# Mutating a nanobody against an Acinetobacter PF11367 family protein

Target, possibly one domain of the full protein: MLASEAIYQILGSIFNDRVGPSPLPEGFDKSETYITYEGISSMPLMTVKNWTGHDHVRIQVNVMNHDNIECEKAAIKVKREMDSQSIIKCEFLGERYAGLDVETQLWQIQIDFYMWQITC

Starting nanobody: QVQLQESGGGLVQAGGSLRLSCKASGIISSITRMTWYRQAPGKERELVALINKYGFILTVDSVKGRFTISRDNVQNTVYLEMNNLKPEDTAVYYCNARDASDNADYWGQGTQVTVSS

The two are predicted to dock like this:
């Protein structure tokens, strides 16, 4: 399972399917808290001689809301759900408060995870 | 209220193909995703594939490359194309729709798929 597939499976219902890749498709619902995700880096998991078909990926999960407190609450929910799930091996790396984007009026919190995906 | 009607199940030999259909009717404007689940006897129901309203598709690893989910927005129907069927694919297949307006799941009655060796 790819890390992006796992993120949608874990978080999709919690945020009423306002979870999508960066960049978002046209018509994506941004009226309430929404989540984007993007790959930062990938490292193949190797045996002595061969690629295992698994990759160790760093994923940035972005949490957006027009209200700062709602954004913080949503970020806590993301961390709890990613920690309590058994779909994919996942490690919380850190969190960044990106602040308010003055053009969009969106508060953003960025959360990094290491995830062990089956790329095959 | 959402109503789901599944069809296309049956008996097929290993290596064969089937196409499941799930027609949605009623108040469907708030449906955000349609999902196929399956349940074999004595096992828990498991996710097989889903498609959301933005066209994002998830297919589980055990069927990836063999099963394909698709949607016809004119007919309000979601399909599961099942190729290279194996005996372990034998299960009742259920269609599910998630309605964002009431945050509820709606289920079809299920369709039996039996794969003989």
């Amino acid at each position: 399972m790819l890390a992006s597939e796992a993120i949608y499976q874990i978080l999709g219902s919690i945020f009423n399917d306002r979870v999508g890749p960066s960049p978002l498709p046209e018509g994506f619902d941004k009226s309430e808290t929404y989540i984007t995700y993007e790959g930062i880096s990938s490292m193949p998991l190797m045996t002595v001689k061969n690629w295992t078909g698994h990759d160790h990926v760093r994923i940035q999960v972005n949490v957006m809301n027009h209200d700062n407190i709602e954004c913080e609450k949503a970020a806590i929910k993301v961390k709890r759900e990613m920690d309590s799930q058994s779909i994919i091996k996942c490690e919380f790396l850190g969190e960044r408060y990106a602040g308010l984007d003055v053009e969009t009026q969106l508060w953003q919190i960025q959360i990094d995870f290491y995830m062990w995906q089956i790329t095959c | 209220q959402v109503q789901l009607q599944e069809s296309g199940g049956g008996l097929v030999q290993a290596g064969g193909s089937l196409r499941l259909s799930c027609k949605a009717s009623g108040i469907i404007s708030s449906i955000t995703r349609m999902t196929w689940y399956r349940q074999a006897p004595g096992k828990e129901r498991e996710l097989v594939a889903l498609i959301n309203k933005y066209g994002f598709i998830l297919t589980v690893d055990s069927v990836k490359g063999r099963f394909t989910i698709s949607r016809d927005n004119v007919q309000n129907t979601v399909y599961l194309e099942m190729n290279n069927l194996k005996p372990e694919d034998t299960a009742v297949y259920y269609c599910n729709a998630r309605d964002a307006s009431d945050n509820a799941d709606y289920w079809g009655q299920g369709t039996q798929v039996t794969v003989s060796s």

The site centers on a target helix bearing Ser4, Glu5, Tyr8, Gln9, Gly12 and Ser13. Around it are loop residues Met1, Leu2, Asn16, Asp17 and Pro25 to Phe28, plus strand residues Tyr37 and Ile118. The nanobody, numbered sequentially rather than by an antibody scheme, meets this surface with its three CDR loops and some framework.

All structures and binding changes here are computational predictions, with no measurement to confirm them. Each variant is built on and compared with the baseline, the best design so far.

## Leu52 and Lys58

Computed for leucine in place of Asn52 and lysine in place of Leu58: far weaker binding, with no reliable pose. In the baseline, these CDR2 residues grip the target helix. Asn52 hydrogen-bonds to target Tyr8, which leucine's side chain cannot do, and Leu58 rests against target Glu5 and Gln9, where lysine adds a charge. Either change could be responsible.

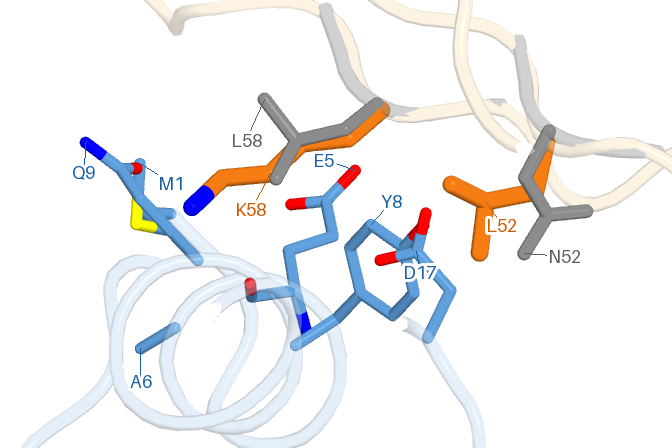
Leu52 and Lys58 overlaid on the baseline pose near target Glu5, Tyr8 and Gln9, with old side chains gray, new ones orange and target residues blue. Throughout, dashed lines are the polar contacts of just the one model drawn; a bond that most other predictions lack is treated as absent in the text.

## Gly32, Pro50, Asn56 and Arg103

The model suggests that glycine in place of Thr32, proline in place of Leu50, asparagine in place of Phe56 and arginine in place of Asn103 leave affinity far lower. No dependable complex emerges. Leu50 and Phe56 both cover target Tyr8 in the baseline, so a hydrophobic patch is probably lost. Glycine also lacks the hydroxyl that Thr32 offers near target Asp17.

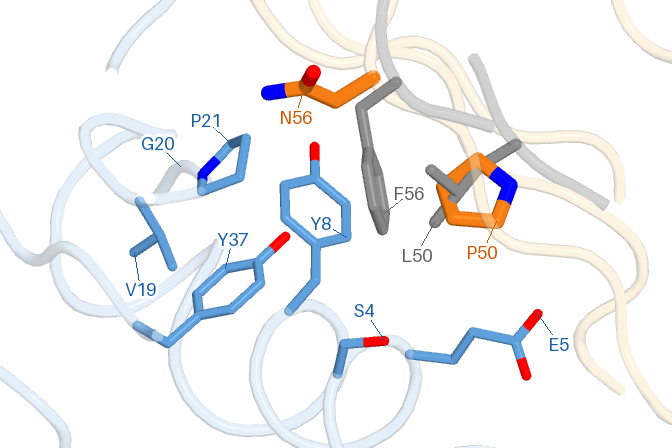
Asn56 and Pro50 with target Ser4, Glu5 and Tyr8.

## Ser33 and Tyr58

Here's what serine in place of Arg33 and tyrosine in place of Leu58 are predicted to do: lower affinity sharply, leaving the pose uncertain. Arg33, in CDR1, forms a salt bridge with target Asp17 that a short, neutral serine cannot reproduce. Tyrosine may also crowd the target helix.

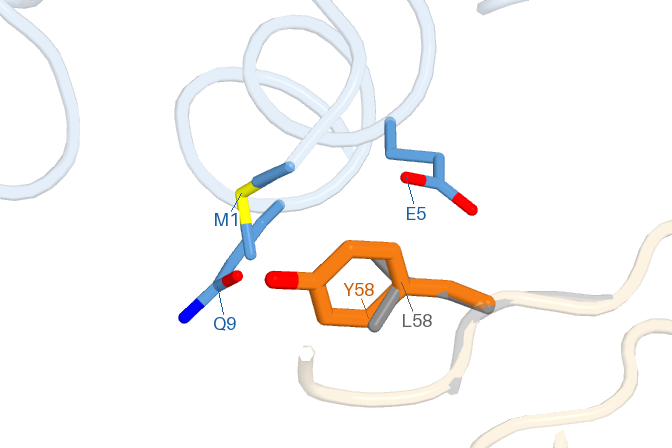
Tyr58 overlaid on the baseline pose beside target Met1, Glu5 and Gln9.

## Tyr33 and Gln50

With tyrosine in place of Arg33 and glutamine in place of Leu50, computed binding is much weaker and the nanobody has no clear placement. Tyrosine supplies bulk but no charge for target Asp17, while glutamine puts a polar amide where leucine meets the ring of target Tyr8.

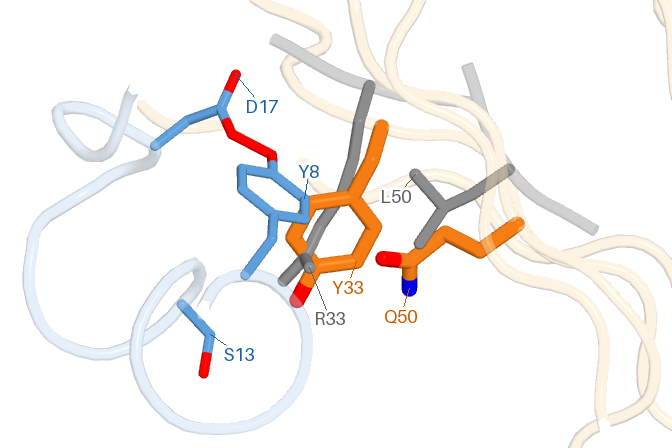
Tyr33 and Gln50 with target Tyr8, Ser13 and Asp17.

## Thr33, Phe52, Gln54 and Asn59

The model puts affinity far lower with threonine in place of Arg33, phenylalanine in place of Asn52, glutamine in place of Tyr54 and asparagine in place of Thr59. It finds no convincing pose. Besides removing the salt bridge and the hydrogen bond to target Tyr8, this takes away the CDR2 ring that lies against target Pro25 and Phe28. That is too much at once to blame one residue.

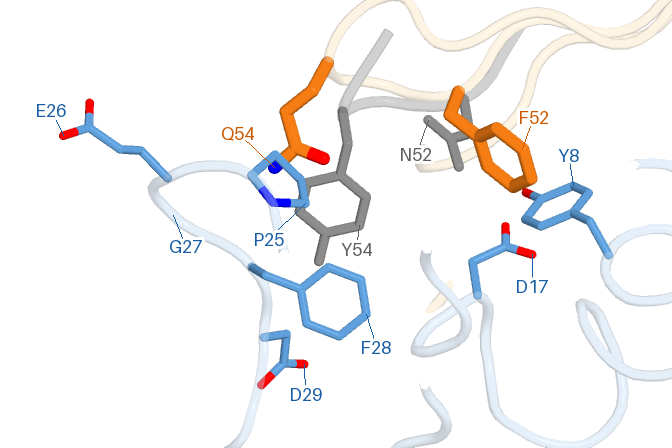
Gln54 and Phe52 overlaid on the baseline pose near target Tyr8, Pro25 and Phe28.

## Leu52 and Lys100

Leucine in place of Asn52, with lysine in place of Ala100, is predicted to lower affinity. Leu52 touches target Tyr8 and Asp17 but makes no hydrogen bond, and Lys100 in CDR3 only grazes target Asp29. Meanwhile, Thr32 loses its hold on target Asp17, and Arg33 slips off target Ser13. The leucine may be disturbing neighboring polar contacts, though it is not tested alone.

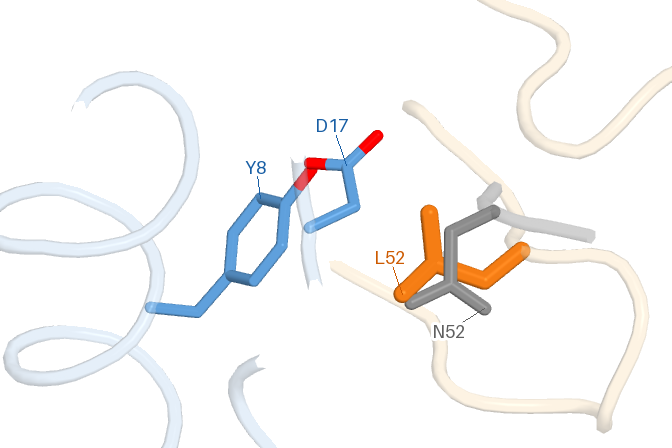
Leu52 with target Tyr8 and Asp17.

## Ser54 and Lys98

Computed for serine in place of Tyr54 and lysine in place of Arg98: much weaker binding, without a trustworthy pose. Serine is too small to cover target Pro25 and Phe28. Lysine keeps the charge of Arg98 in CDR3 but is shorter, so it may miss the hydrogen bond to the backbone of target Ser13.

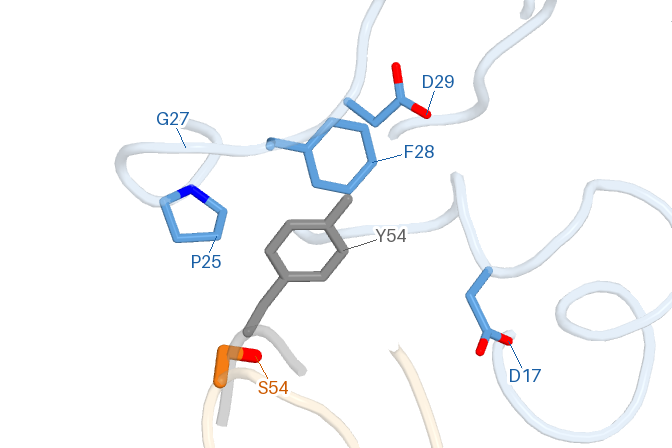
Ser54 with target Pro25, Gly27, Phe28 and Asp29.

## Leu56 and Val58

The model suggests that leucine in place of Phe56 and valine in place of Leu58 leave affinity higher than before. Both mutations carry forward into a new baseline.

Leu56 keeps target Tyr8 but gives up Glu5, while Val58 keeps target Glu5 but gives up Gln9. Asn52 also loses its hydrogen bond to target Tyr8. These losses don't explain the gain, though smaller hydrophobic side chains might let CDR2 sit more comfortably against the helix.

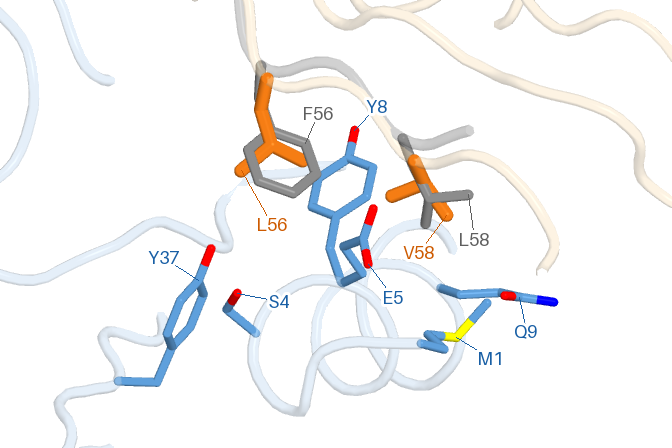
Val58 and Leu56 with target Glu5, Tyr8 and Gln9.

## Ile32, His52, Asp54 and Thr98

Here's the prediction for isoleucine in place of Thr32, histidine in place of Asn52, aspartate in place of Tyr54 and threonine in place of Arg98: affinity falls steeply and the pose is unresolved. Aspartate brings a negative charge to the nonpolar patch at target Pro25 and Phe28, near acidic Glu26 and Asp29. Threonine is probably too short to reach target Ser13.

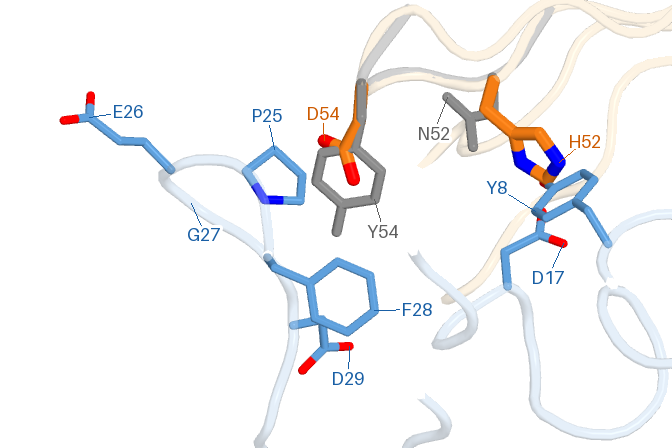
Asp54 and His52 overlaid on the baseline pose near target Tyr8, Pro25 and Phe28.

## Asp32, Gln33, Met50 and Val56

With aspartate in place of Thr32, glutamine in place of Arg33, methionine in place of Leu50 and valine in place of Leu56, computed binding is far weaker, with no settled pose. Target Asp17 loses its positive partner and would face another carboxylate, a likely repulsion. The other two mutations reshape the cover over target Tyr8.

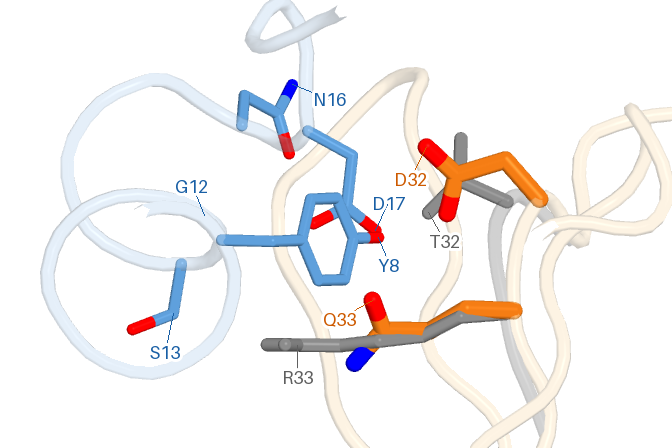
Gln33 and Asp32 overlaid on the baseline pose near target Ser13, Asn16 and Asp17.

## Tyr56, Leu58, Ser100 and Arg102

The model gives much lower affinity for tyrosine in place of Leu56, leucine in place of Val58, serine in place of Ala100 and arginine in place of Asp102. Tyr56 still meets target Tyr8, Leu58 regains target Gln9, and Asn52 recovers its hydrogen bond. Ser100 leans on target Asn16 without the backbone hydrogen bond that Ala100 makes, and Arg102 finds no stable partner. Little here accounts for so large a drop.

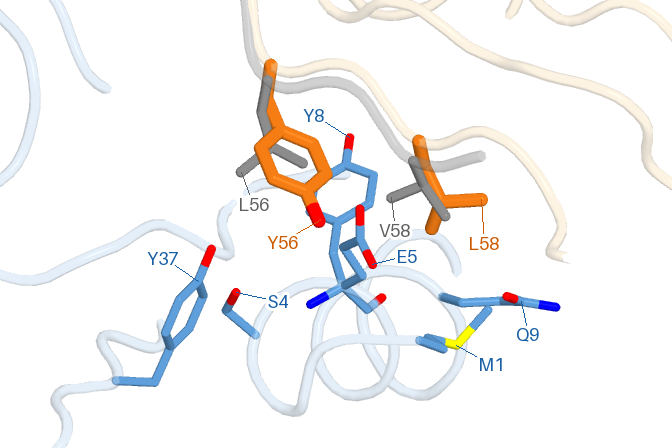
Leu58 and Tyr56 with target Glu5, Tyr8 and Gln9.

## Thr28 and Ser33

Threonine in place of Ile28, with serine in place of Arg33, is predicted to cut affinity sharply, and no credible pose remains. The nanobody's Ile28 has no lasting target contact, so the missing salt bridge to target Asp17 is the likelier cause. An effect on the shape of CDR1 is also possible.

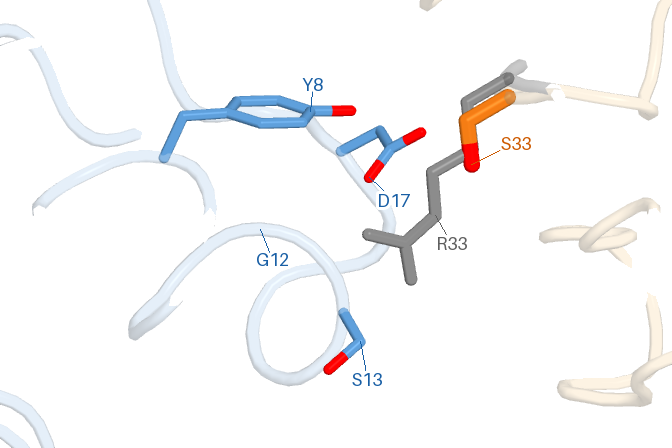
Ser33 with target Gly12, Ser13 and Asp17.

## Tyr56, Leu58, Ser100 and Lys103

Computed for tyrosine in place of Leu56, leucine in place of Val58, serine in place of Ala100 and lysine in place of Asn103: weaker binding. Tyr56 and Leu58 keep target Tyr8 and Glu5 respectively, Ser100 preserves the backbone hydrogen bond to target Asn16, and Lys103 only brushes that residue. Asn52 regains its hydrogen bond, but Arg33 loses touch with target Ser13. The added bulk buys the mutated residues no new partners.

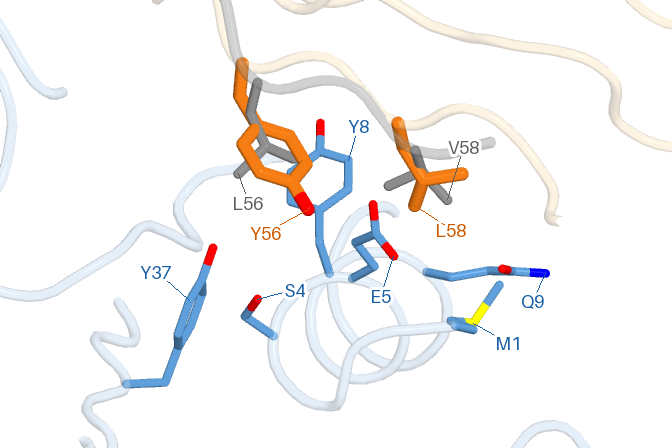
Leu58 and Tyr56 with target Ser4, Glu5 and Tyr8.

## Tyr56 and Leu58

The model suggests that tyrosine in place of Leu56 and leucine in place of Val58, on their own, leave affinity lower. Both keep their partners, and Asn52 again hydrogen-bonds to target Tyr8. However, framework Asp61 now sits near the like-charged target Glu5, and Ala100 trades its hydrogen bond to target Asn16 for simple contact. The pair is enough for a predicted loss, perhaps by shifting how the nanobody sits.

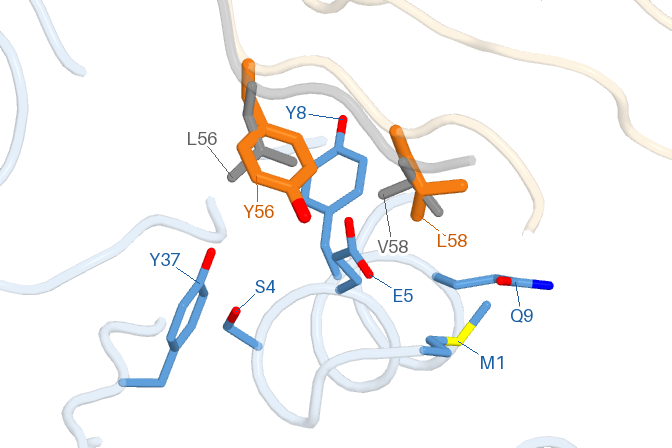
Leu58 and Tyr56 with target Met1, Glu5 and Tyr8.

## Glu50, Ala54, Ser59 and Gly103

Here's what glutamate in place of Leu50, alanine in place of Tyr54, serine in place of Thr59 and glycine in place of Asn103 are expected to do: lower affinity greatly, with no firm pose. The first two are the likely causes, putting a charge against target Tyr8 and uncovering target Pro25 and Phe28. The other two positions hardly touch the target in the baseline.

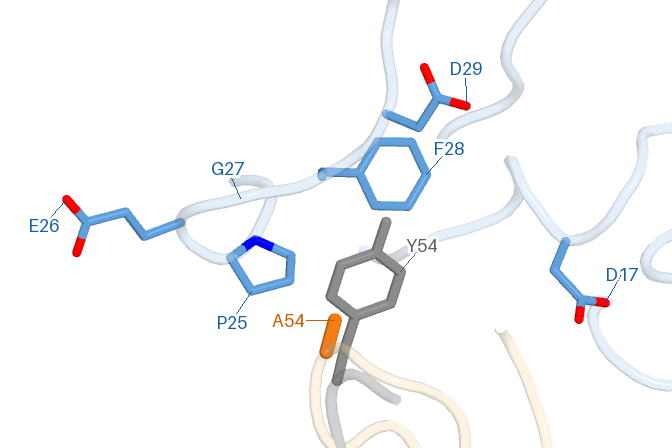
Ala54 with target Pro25, Gly27 and Phe28.

## Val32, Phe54, Phe56 and Thr103

With valine in place of Thr32, phenylalanine in place of both Tyr54 and Leu56, and threonine in place of Asn103, computed binding is tighter. All four carry forward into the baseline.

Phe54 gives up the hydrogen bond to the backbone of target Asp29 but covers Pro25, Gly27 and Phe28. Phe56 spreads across target Ser4, Glu5 and Tyr8. Val32 touches target Asp17 without a hydrogen bond, and Thr103 stays peripheral. Asn52 bonds to target Tyr8 again, and Thr59 gains a backbone hydrogen bond to target Glu5. Broader ring packing plausibly outweighs the lost bonds, though no mutation is isolated.

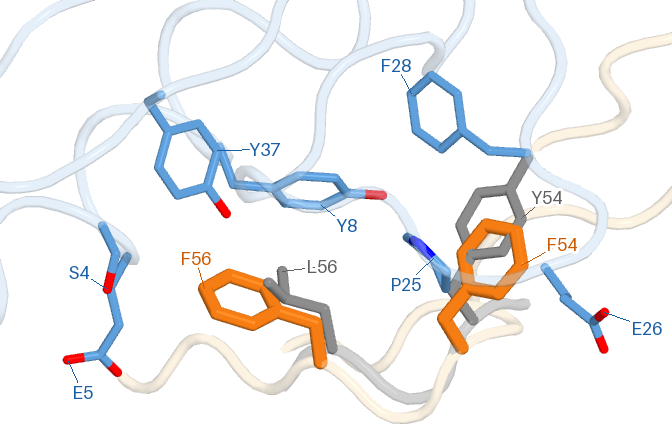
Phe54 and Phe56 with target Ser4, Glu5, Tyr8, Pro25 and Phe28.

## Leu56, Gly58, Tyr98 and Asn99

The model predicts far lower affinity for leucine in place of Phe56, glycine in place of Val58, tyrosine in place of Arg98 and asparagine in place of Asp99. It cannot place the nanobody with confidence. Leu56 was tolerated earlier beside valine, so suspicion falls more on glycine, which has no side chain for target Glu5 and Tyr8, and on losing Arg98's bond to target Ser13.

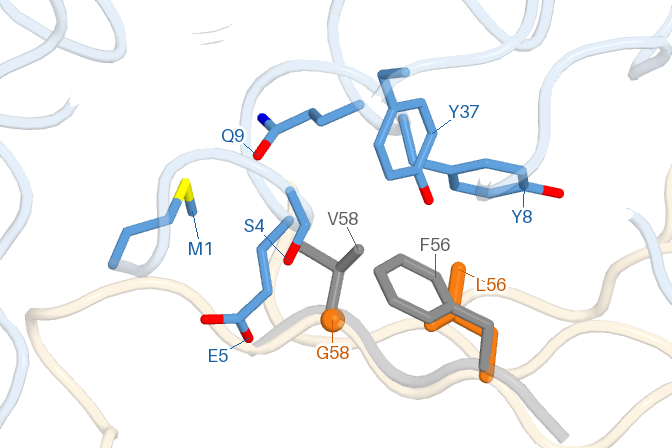
Leu56 and Gly58 overlaid on the baseline pose near target Ser4, Glu5 and Tyr8.

## The resulting design and what the target wants

The best design overall: QVQLQESGGGLVQAGGSLRLSCKASGIISSIVRMTWYRQAPGKERELVALINKFGFIVTVDSVKGRFTISRDNVQNTVYLEMNNLKPEDTAVYYCNARDASDTADYWGQGTQVTVSS

It differs from the start at Val32, Phe54, Val58 and Thr103. Its predicted binding is far better, and its modelled interface is moderately confident.

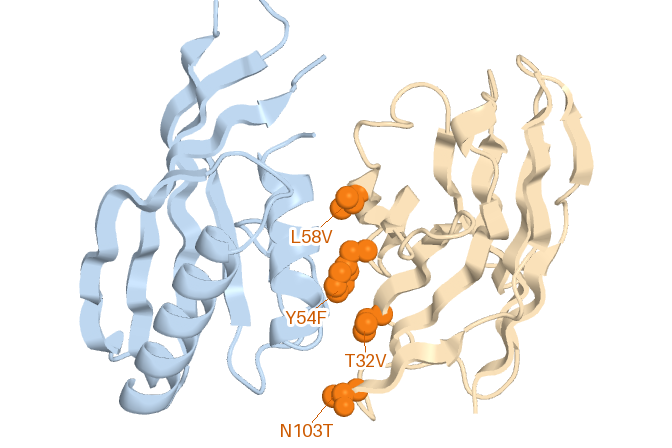
The final complex, target pale blue and nanobody pale orange, with side chains changed from the start as orange spheres.

The predictions favor a hydrophobic cover around target Tyr8: Leu50, phenylalanine or leucine at 56, and a compact valine at 58, with Asn52 alongside as a polar partner. They also favor an aromatic ring at 54 against target Pro25 and Phe28, where the hydroxyl appears dispensable.

Arg33 looks like the main charged anchor, pairing with target Asp17, while Arg98 holds the backbone of target Ser13. Every variant replacing either loses its pose, though always with other mutations present. Threonine or valine fits at 32. Framework Leu47, Asp61 and Lys64 meet target Gln9, Met1 and Glu5, but are never varied.

The predictions argue against removing those arginines, putting polar residues at 50 or small or acidic ones at 54, placing a negative charge beside target Asp17, and pairing Tyr56 with Leu58. An extra hydrogen bond is no guarantee of better predicted binding, since both improvements give some up.